A nanobody against the toxin RelG

The nanobody covers a largely beta-stranded surface of RelG, a toxin from unclassified Bacteroidales, together with neighbouring loops and the edge of a helix. Lysines and aspartates lie there among aliphatic and small polar side chains.

Target sequence: MYNVIFSKKAEKMLNKLPNDYYRLIKRHISSLEQNPRPFGYCKLVGSDDKYRIRTGDYRVVYSIKDDVLTVKVIKIDHRSEVYRV

Starting nanobody: QVQLVESGGGLVQAGGSLRLSCAASGSLDTIYVMGWYRQAPGKQRELVAAILTNGRIRYADSVKGRFTLSRDNAKNTVYLQMNSLKPEDTAVYYCNVWDIEDYWGQGTQVTVSS

Folding the sequences together gives this model.
């Protein structure tokens, strides 16, 4: 079972979400504790350890370190934004 | 962006002890994982010990009971106390900080002679 932690940026965005999206995204993020590579995940281009999942109109970018059973949510972006790392 | 300063490696007889330290500086997020990996010649790099974000410590089975990892939060420094050293502990030991990116030290050689 993986431990899920949040970057400062991700935490701030999570706190700004409308209630419906907050609940949906929290549920999706909590499921990463059980399976950090769920159906529909994508590995980010140019990265060895960064992944994304889509939750409604949002993308959740996260990284995985299996050796310590930990997932770090890096950022949460609205789908319409151009992705830049 | 993140700099790691390692120290404490060297040559020691079997049964002896060494203490490794690693100080992290730079632009770290509030929450990160810090610890030690090692790589012996011809082998893959393996986890030795890491302090998780909840404060729990994960050890490789091969070092449990012999190695102790501790952290000084004020200095962003981890210490690996290695006791009852065996020749199979001979490796390059790498400090690792996992924040947004994965950061690695230059490595320090630990050699355990019989």

All structures and binding effects described here are computed, with none measured experimentally. Residues are numbered sequentially along each chain, without an antibody numbering scheme. Every mutation is made in the nanobody, and each mutant is built from and compared with the current lead, initially the starting sequence.

1. The CDR3 mutant D99N/I100Y is predicted to bind worse. In the lead, Asp99 forms a salt bridge with the target's Lys72, while Ile100 rests against its Ile74 and hydrogen-bonds through the backbone to its Lys50. The mutant has no reliable pose, so lost charge and added bulk are both only possible causes.

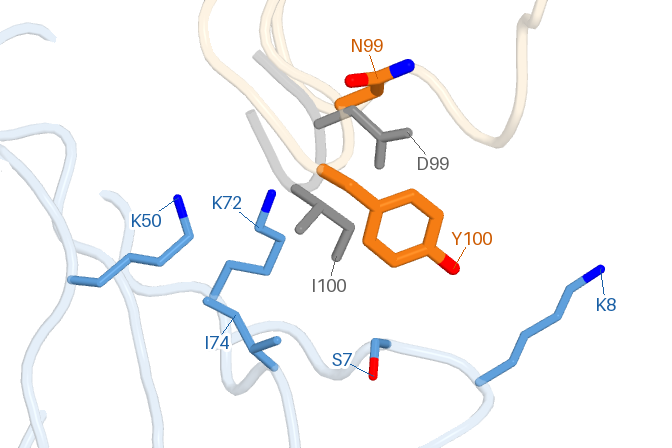
D99N/I100Y near the target's Lys50, Lys72 and Ile74, with old side chains gray, new ones orange and target residues blue. The close-ups each come from a single predicted structure, whose polar contacts are dashed; a bond that most other predictions lack is treated as absent in the text.

2. With R58G/D99E, predicted affinity falls sharply. Arg58 in CDR2 lies against the target's Val68 and Leu69 and hydrogen-bonds to the backbone of its Asp67; glycine has no side chain to do either. Glu99 keeps the charge but lengthens its reach. The mutant cannot be placed with confidence.

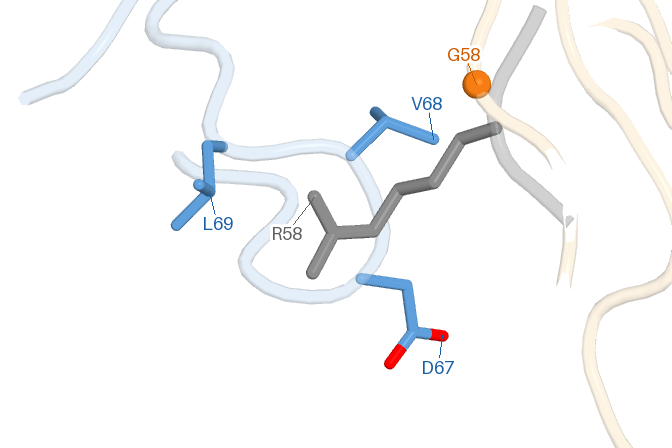
R58G beside the target's Asp67, Val68 and Leu69.

3. R58H/D99N weakens the modelled interaction. Histidine is shorter than Arg58 and may not reach the same target loop, and Asn99 cannot form a salt bridge with the target's Lys72. The pose is again uncertain, and the two effects cannot be separated.

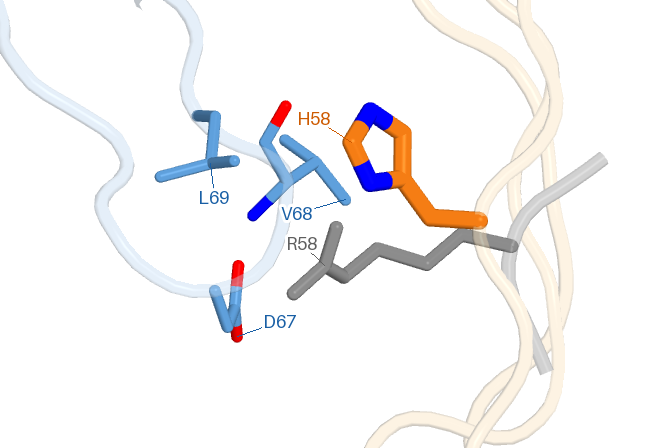
R58H and the target loop of Asp67, Val68 and Leu69.

4. D29N/D102E is predicted to be harmful. Asp29 in CDR1 pairs with the target's Lys72 and hydrogen-bonds to the backbone of its Lys8, while Asp102 in CDR3 pairs with its Lys65. Neutralizing one acid and lengthening the other may disturb these pairings, though no dependable pose emerges to show it.

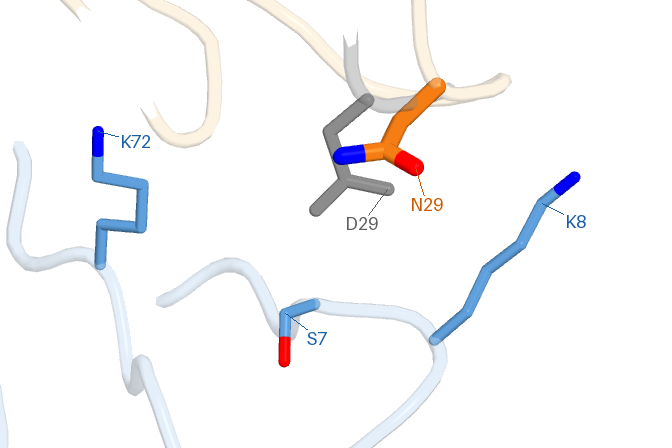
D29N near the target's Ser7, Lys8 and Lys72.

5. R58Y/W98F is predicted to bind much better and becomes the current lead. Tyr58 gives up arginine's contacts with the target's Asp67 and Leu69, but stays against its Val68 and hydrogen-bonds to that residue's backbone and to its Asn3. In CDR3, Phe98 covers nearly the same target patch as tryptophan (Ser63, Ile64, Lys65, Thr70 and Lys72), losing only Val71. The nanobody's Val33 now reaches the target's Thr70 and its Asp29 settles against Lys72, while its Thr30 eases away from Lys8. The pair may let the surfaces fit more closely, but neither mutation can be credited alone.

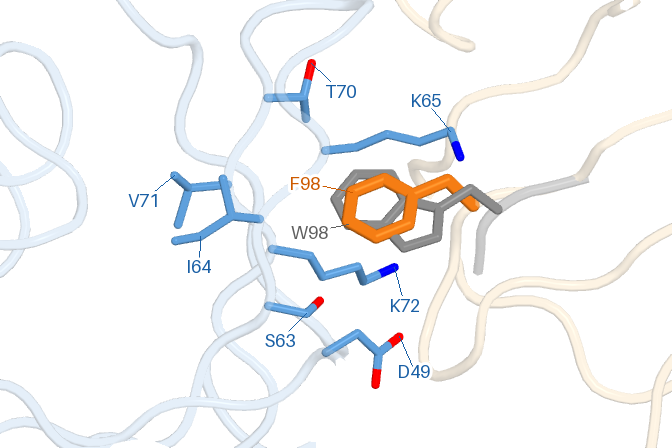
W98F over the target's Ser63, Ile64, Lys65, Thr70, Val71 and Lys72.

6. Predicted affinity falls with E101D/D102N, both in CDR3. Asp101 keeps the salt bridge to the target's Lys50 and avoids glutamate's close approach to the like-charged Asp49. Asn102, however, holds the target's Lys65 by a hydrogen bond in place of a salt bridge. Framework Tyr37 also bonds to that lysine, but the nanobody's Val33 loses its packing on Val68 and Thr70. These losses plausibly outweigh the relief of repulsion.

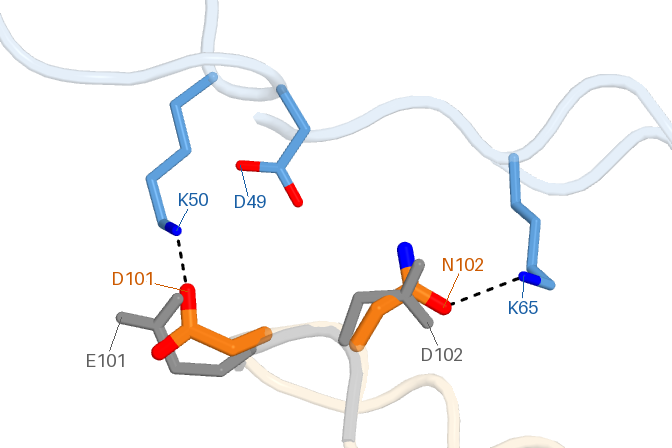
E101D/D102N with the target's Asp49, Lys50 and Lys65.

7. The CDR1 mutant L28Y/D29S is predicted to bind far worse. Leu28 only grazes the target's Lys8, so tyrosine adds bulk at the rim, while Ser29 removes a charged partner of the target's Lys72. The resulting arrangement is too uncertain to interpret.

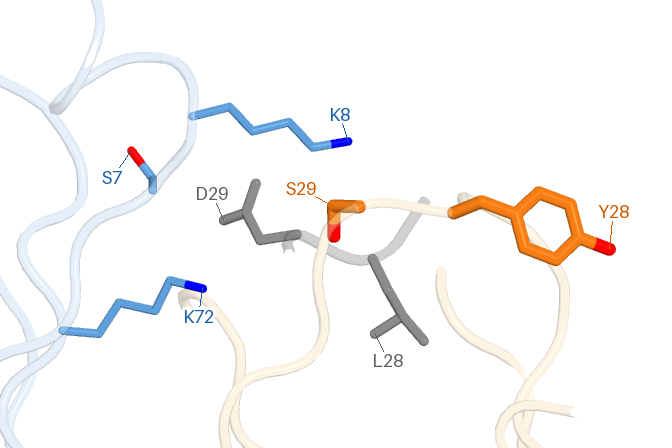
L28Y/D29S overlaid on the lead's pose, near the target's Ser7, Lys8 and Lys72.

8. The modelled interaction gets much weaker with L52F/E101R. Leu52 in CDR2 rests on the target's Asn3, where a ring may be too large. Arg101 puts a positive charge where glutamate paired with the target's Lys50. Repulsion is a reasonable guess, but there is no trustworthy pose to confirm it.

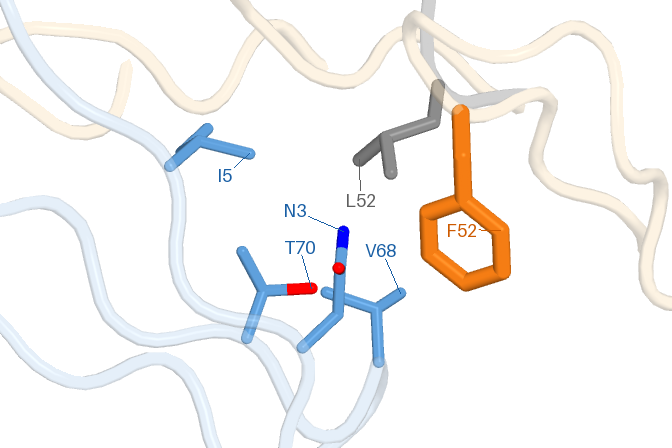
L52F among the target's Asn3, Ile5, Val68 and Thr70.

9. D99S/D102Q is predicted to be very harmful, and yields no convincing pose. Both CDR3 aspartates become neutral, giving up their salt bridges to the target's Lys72 and Lys65. Serine and glutamine can accept hydrogen bonds, but probably compensate poorly on a surface so rich in lysine.

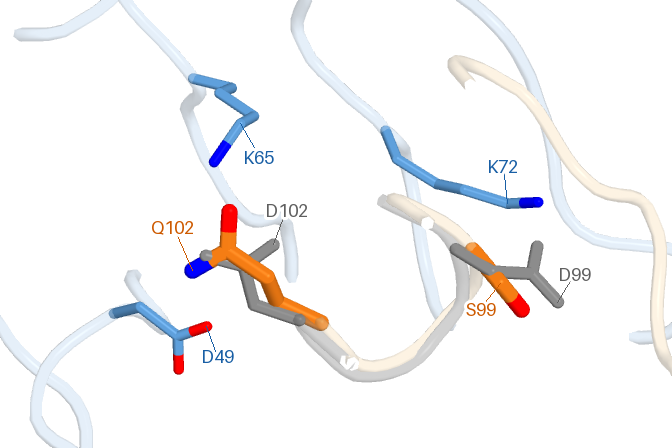
D99S/D102Q laid onto the lead's pose, with the target's Asp49, Lys65 and Lys72.

10. Predicted affinity rises with L52I/I100L, which is carried forward as the current lead. Ile52 rests on the target's Asn3 as leucine did. Leu100 trades packing on the target's Ile74 for glancing contact with that residue and with Ser7, Lys50 and Lys72. Both mutations only move a branch within an aliphatic side chain, and the contacts do not explain the gain.

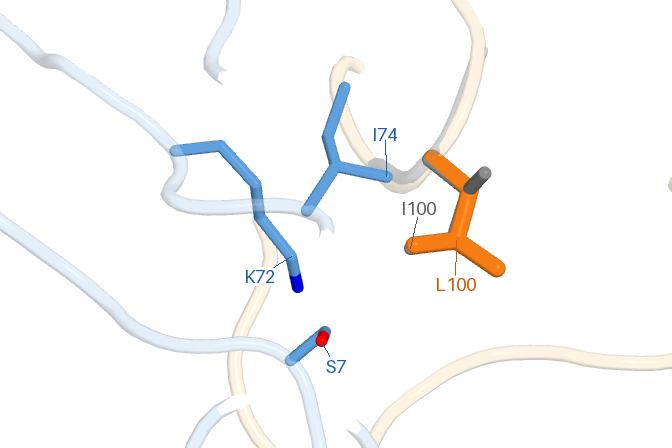
I100L beside the target's Ser7, Lys72 and Ile74.

11. D29S/Y58W is predicted to bind worse. Ser29 still hydrogen-bonds to the target's Lys72, but loses the salt bridge and the contacts with its Ser7 and Lys8. Trp58 stays on the target's Val68 without tyrosine's hydrogen bond to Asn3. Each position thus keeps only part of its role, which probably accounts for the decline.

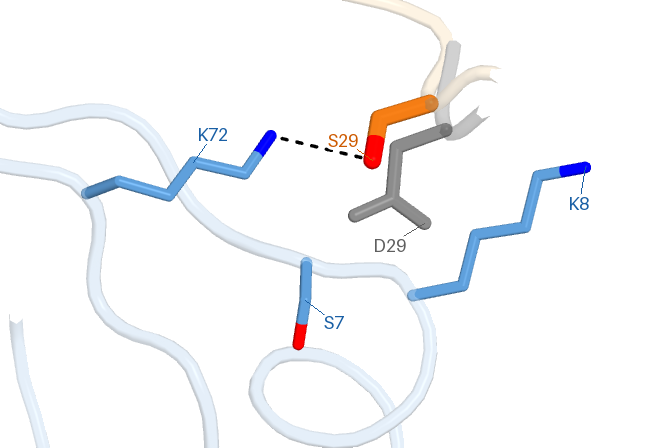
D29S near the target's Ser7, Lys8 and Lys72.

12. F98D/L100I lowers predicted affinity steeply. Asp98 gains salt bridges to the target's Lys65 and Lys72 but abandons the ring's packing on its Ser63, Ile64 and Thr70. Ile100, present in earlier leads, makes only light contact. CDR1 also shifts: Thr30 takes over from Asp29 at the target's Ser7 and Lys8, and Tyr32 meets its Ile5. The result suggests that extra ion pairs cannot replace an aromatic ring covering this patch.

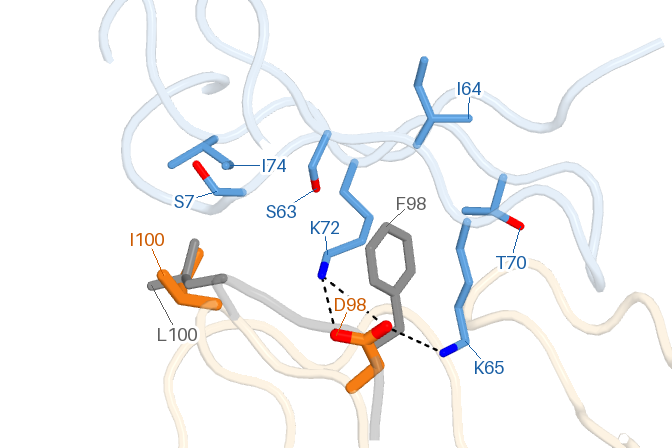
F98D/L100I against the target's Ser63, Ile64, Lys65, Thr70, Lys72 and Ile74.

13. D99Y/L100I is predicted to bind much worse, with no well-defined pose. Tyrosine replaces an acidic partner of the target's Lys72 with a bulky neutral ring. Because earlier leads accommodate Ile100, the mutation at 99 is the likelier main cause.

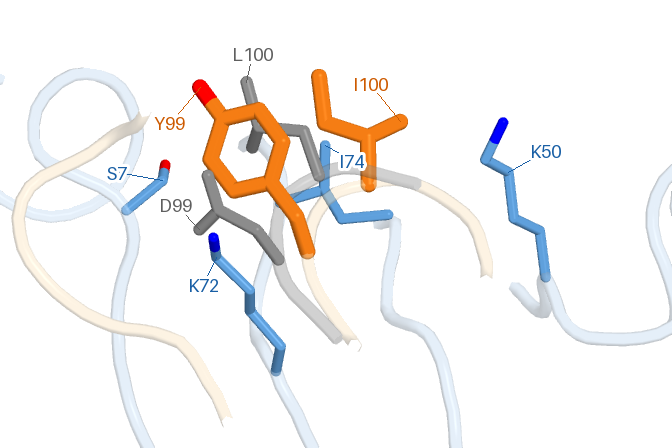
D99Y/L100I near the target's Ser7, Lys50, Lys72 and Ile74.

14. With D29V/T30D, the modelled interaction weakens greatly. The CDR1 acid moves one place along, to a position that only brushes the target's Lys8, and Val29 cannot pair with its Lys72. The pose is unresolved, but preserving the loop's net charge appears insufficient.

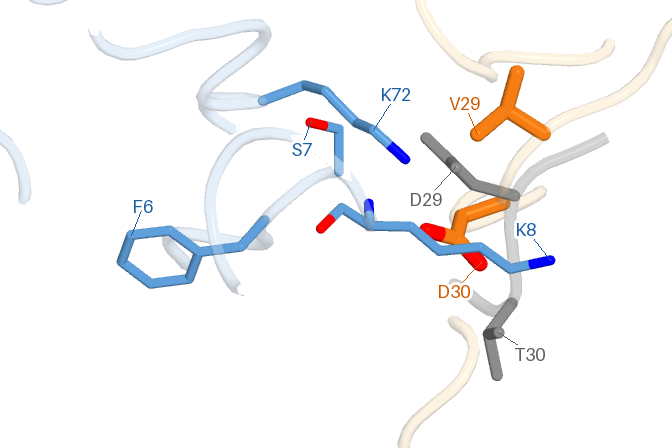
D29V/T30D superimposed on the lead's pose, by the target's Phe6, Ser7, Lys8 and Lys72.

15. Predicted affinity drops heavily with D29M/D102E. Methionine offers no charge to the target's Lys72, and Glu102 may be too long to meet its Lys65 as aspartate does. As with D29N/D102E, no reliable pose is available to apportion the loss.

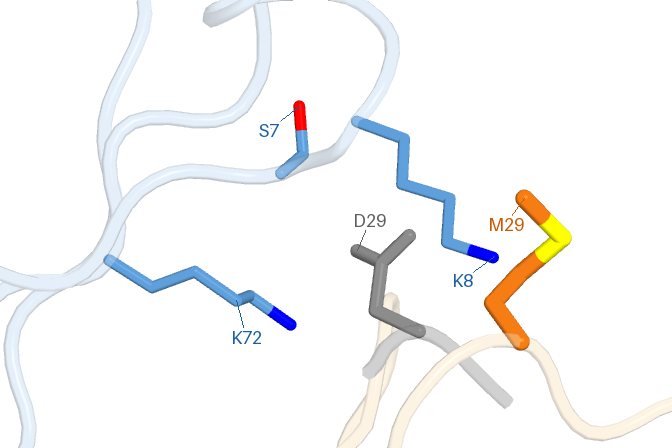
D29M beside the target's Ser7, Lys8 and Lys72.

16. Y32F/Y58G is predicted to be strongly harmful. In CDR1, Phe32 packs against the target's Ile5 and Lys72, where tyrosine only skimmed Ile5, and Asp29 shifts its packing from that lysine to Lys8. Gly58 loses both the hydrogen bond to the target's Asn3 and the contact with its Val68. Emptying position 58 probably costs more than Phe32 could return.

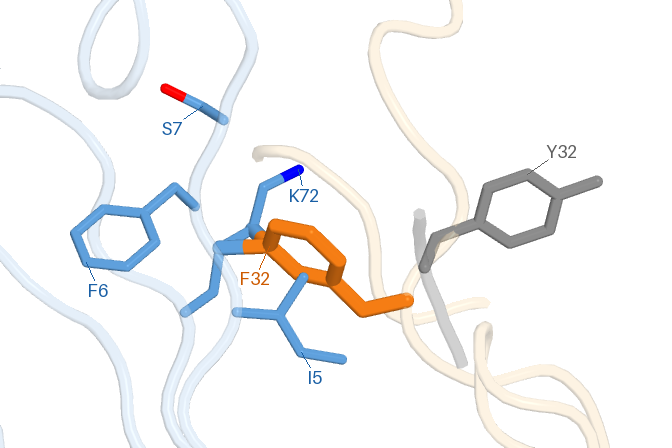
Y32F near the target's Ile5, Phe6, Ser7 and Lys72.

17. V33T/A50Q is predicted to bind far worse. Val33 in CDR1 sits against the target's Val68 and Thr70, and Ala50 in CDR2 just reaches the same valine. Added polarity and bulk may suit this partly hydrophobic spot poorly, although the mutant's placement remains uncertain.

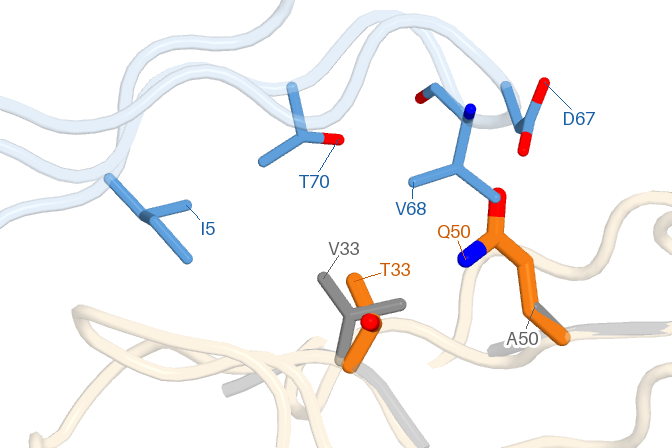
V33T/A50Q laid onto the lead's pose, with the target's Ile5, Asp67, Val68 and Thr70.

18. The modelled interaction gets stronger with I31D/R56K, and this mutant becomes the current lead. Asp31 in CDR1 keeps isoleucine's packing on the target's Ile5 and its backbone hydrogen bond to Lys72. Lys56 in CDR2 lightly touches the target's Asn3, where arginine had no lasting contact. Extra negative charge may complement the target's lysines, but Asp31 forms no salt bridge and the contacts leave the gain unexplained.

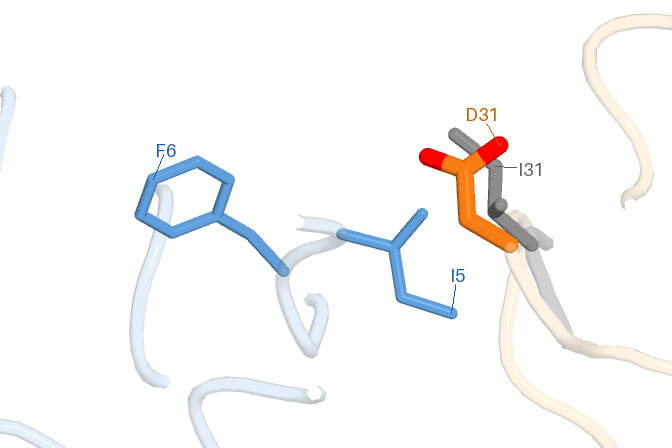
I31D beside the target's Ile5 and Phe6.

The best design overall carries I31D/L52I/R56K/R58Y/W98F/I100L. It has a confidently modelled interface and is predicted to bind much better than the starting nanobody.

Final nanobody: QVQLVESGGGLVQAGGSLRLSCAASGSLDTDYVMGWYRQAPGKQRELVAAIITNGKIYYADSVKGRFTLSRDNAKNTVYLQMNSLKPEDTAVYYCNVFDLEDYWGQGTQVTVSS

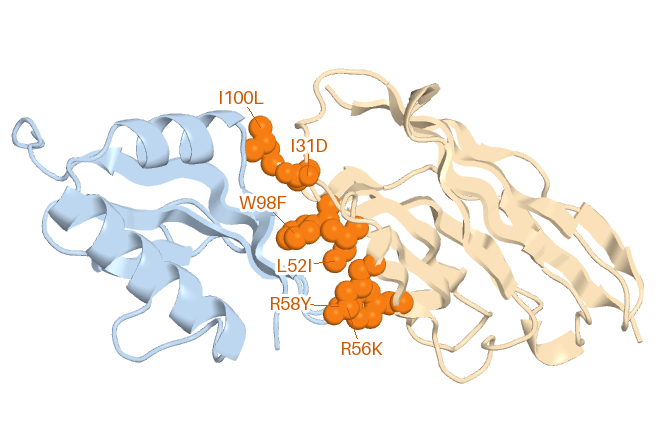
The final complex, with the target pale blue, the nanobody pale orange and the side chains that differ from the start as orange spheres.

On this surface, the predictions favor acidic side chains around an aromatic centre. The nanobody's Asp29 and Asp99 pair with the target's Lys72, Asp102 with its Lys65, and Glu101 with its Lys50. Phe98 covers the strands between Lys65 and Lys72 of the target, and Tyr58 combines packing on its Val68 with a hydrogen bond to its Asn3. Support comes from aliphatic side chains at nanobody positions 33, 47, 52 and 100, and from hydrogen bonds by Tyr37 to the target's Asp67 and by Asn96 to its Lys65.

The predictions disfavor neutralizing or lengthening the aspartates as tried here, reversing the charge at 101, replacing the ring at 98 with an acid, stripping the side chain from 58, and adding polar bulk beside the target's Val68. Since every mutant changes two positions, these preferences are inferred from pairs, and are best supported where they recur, as in keeping aspartate at 29, 99 and 102.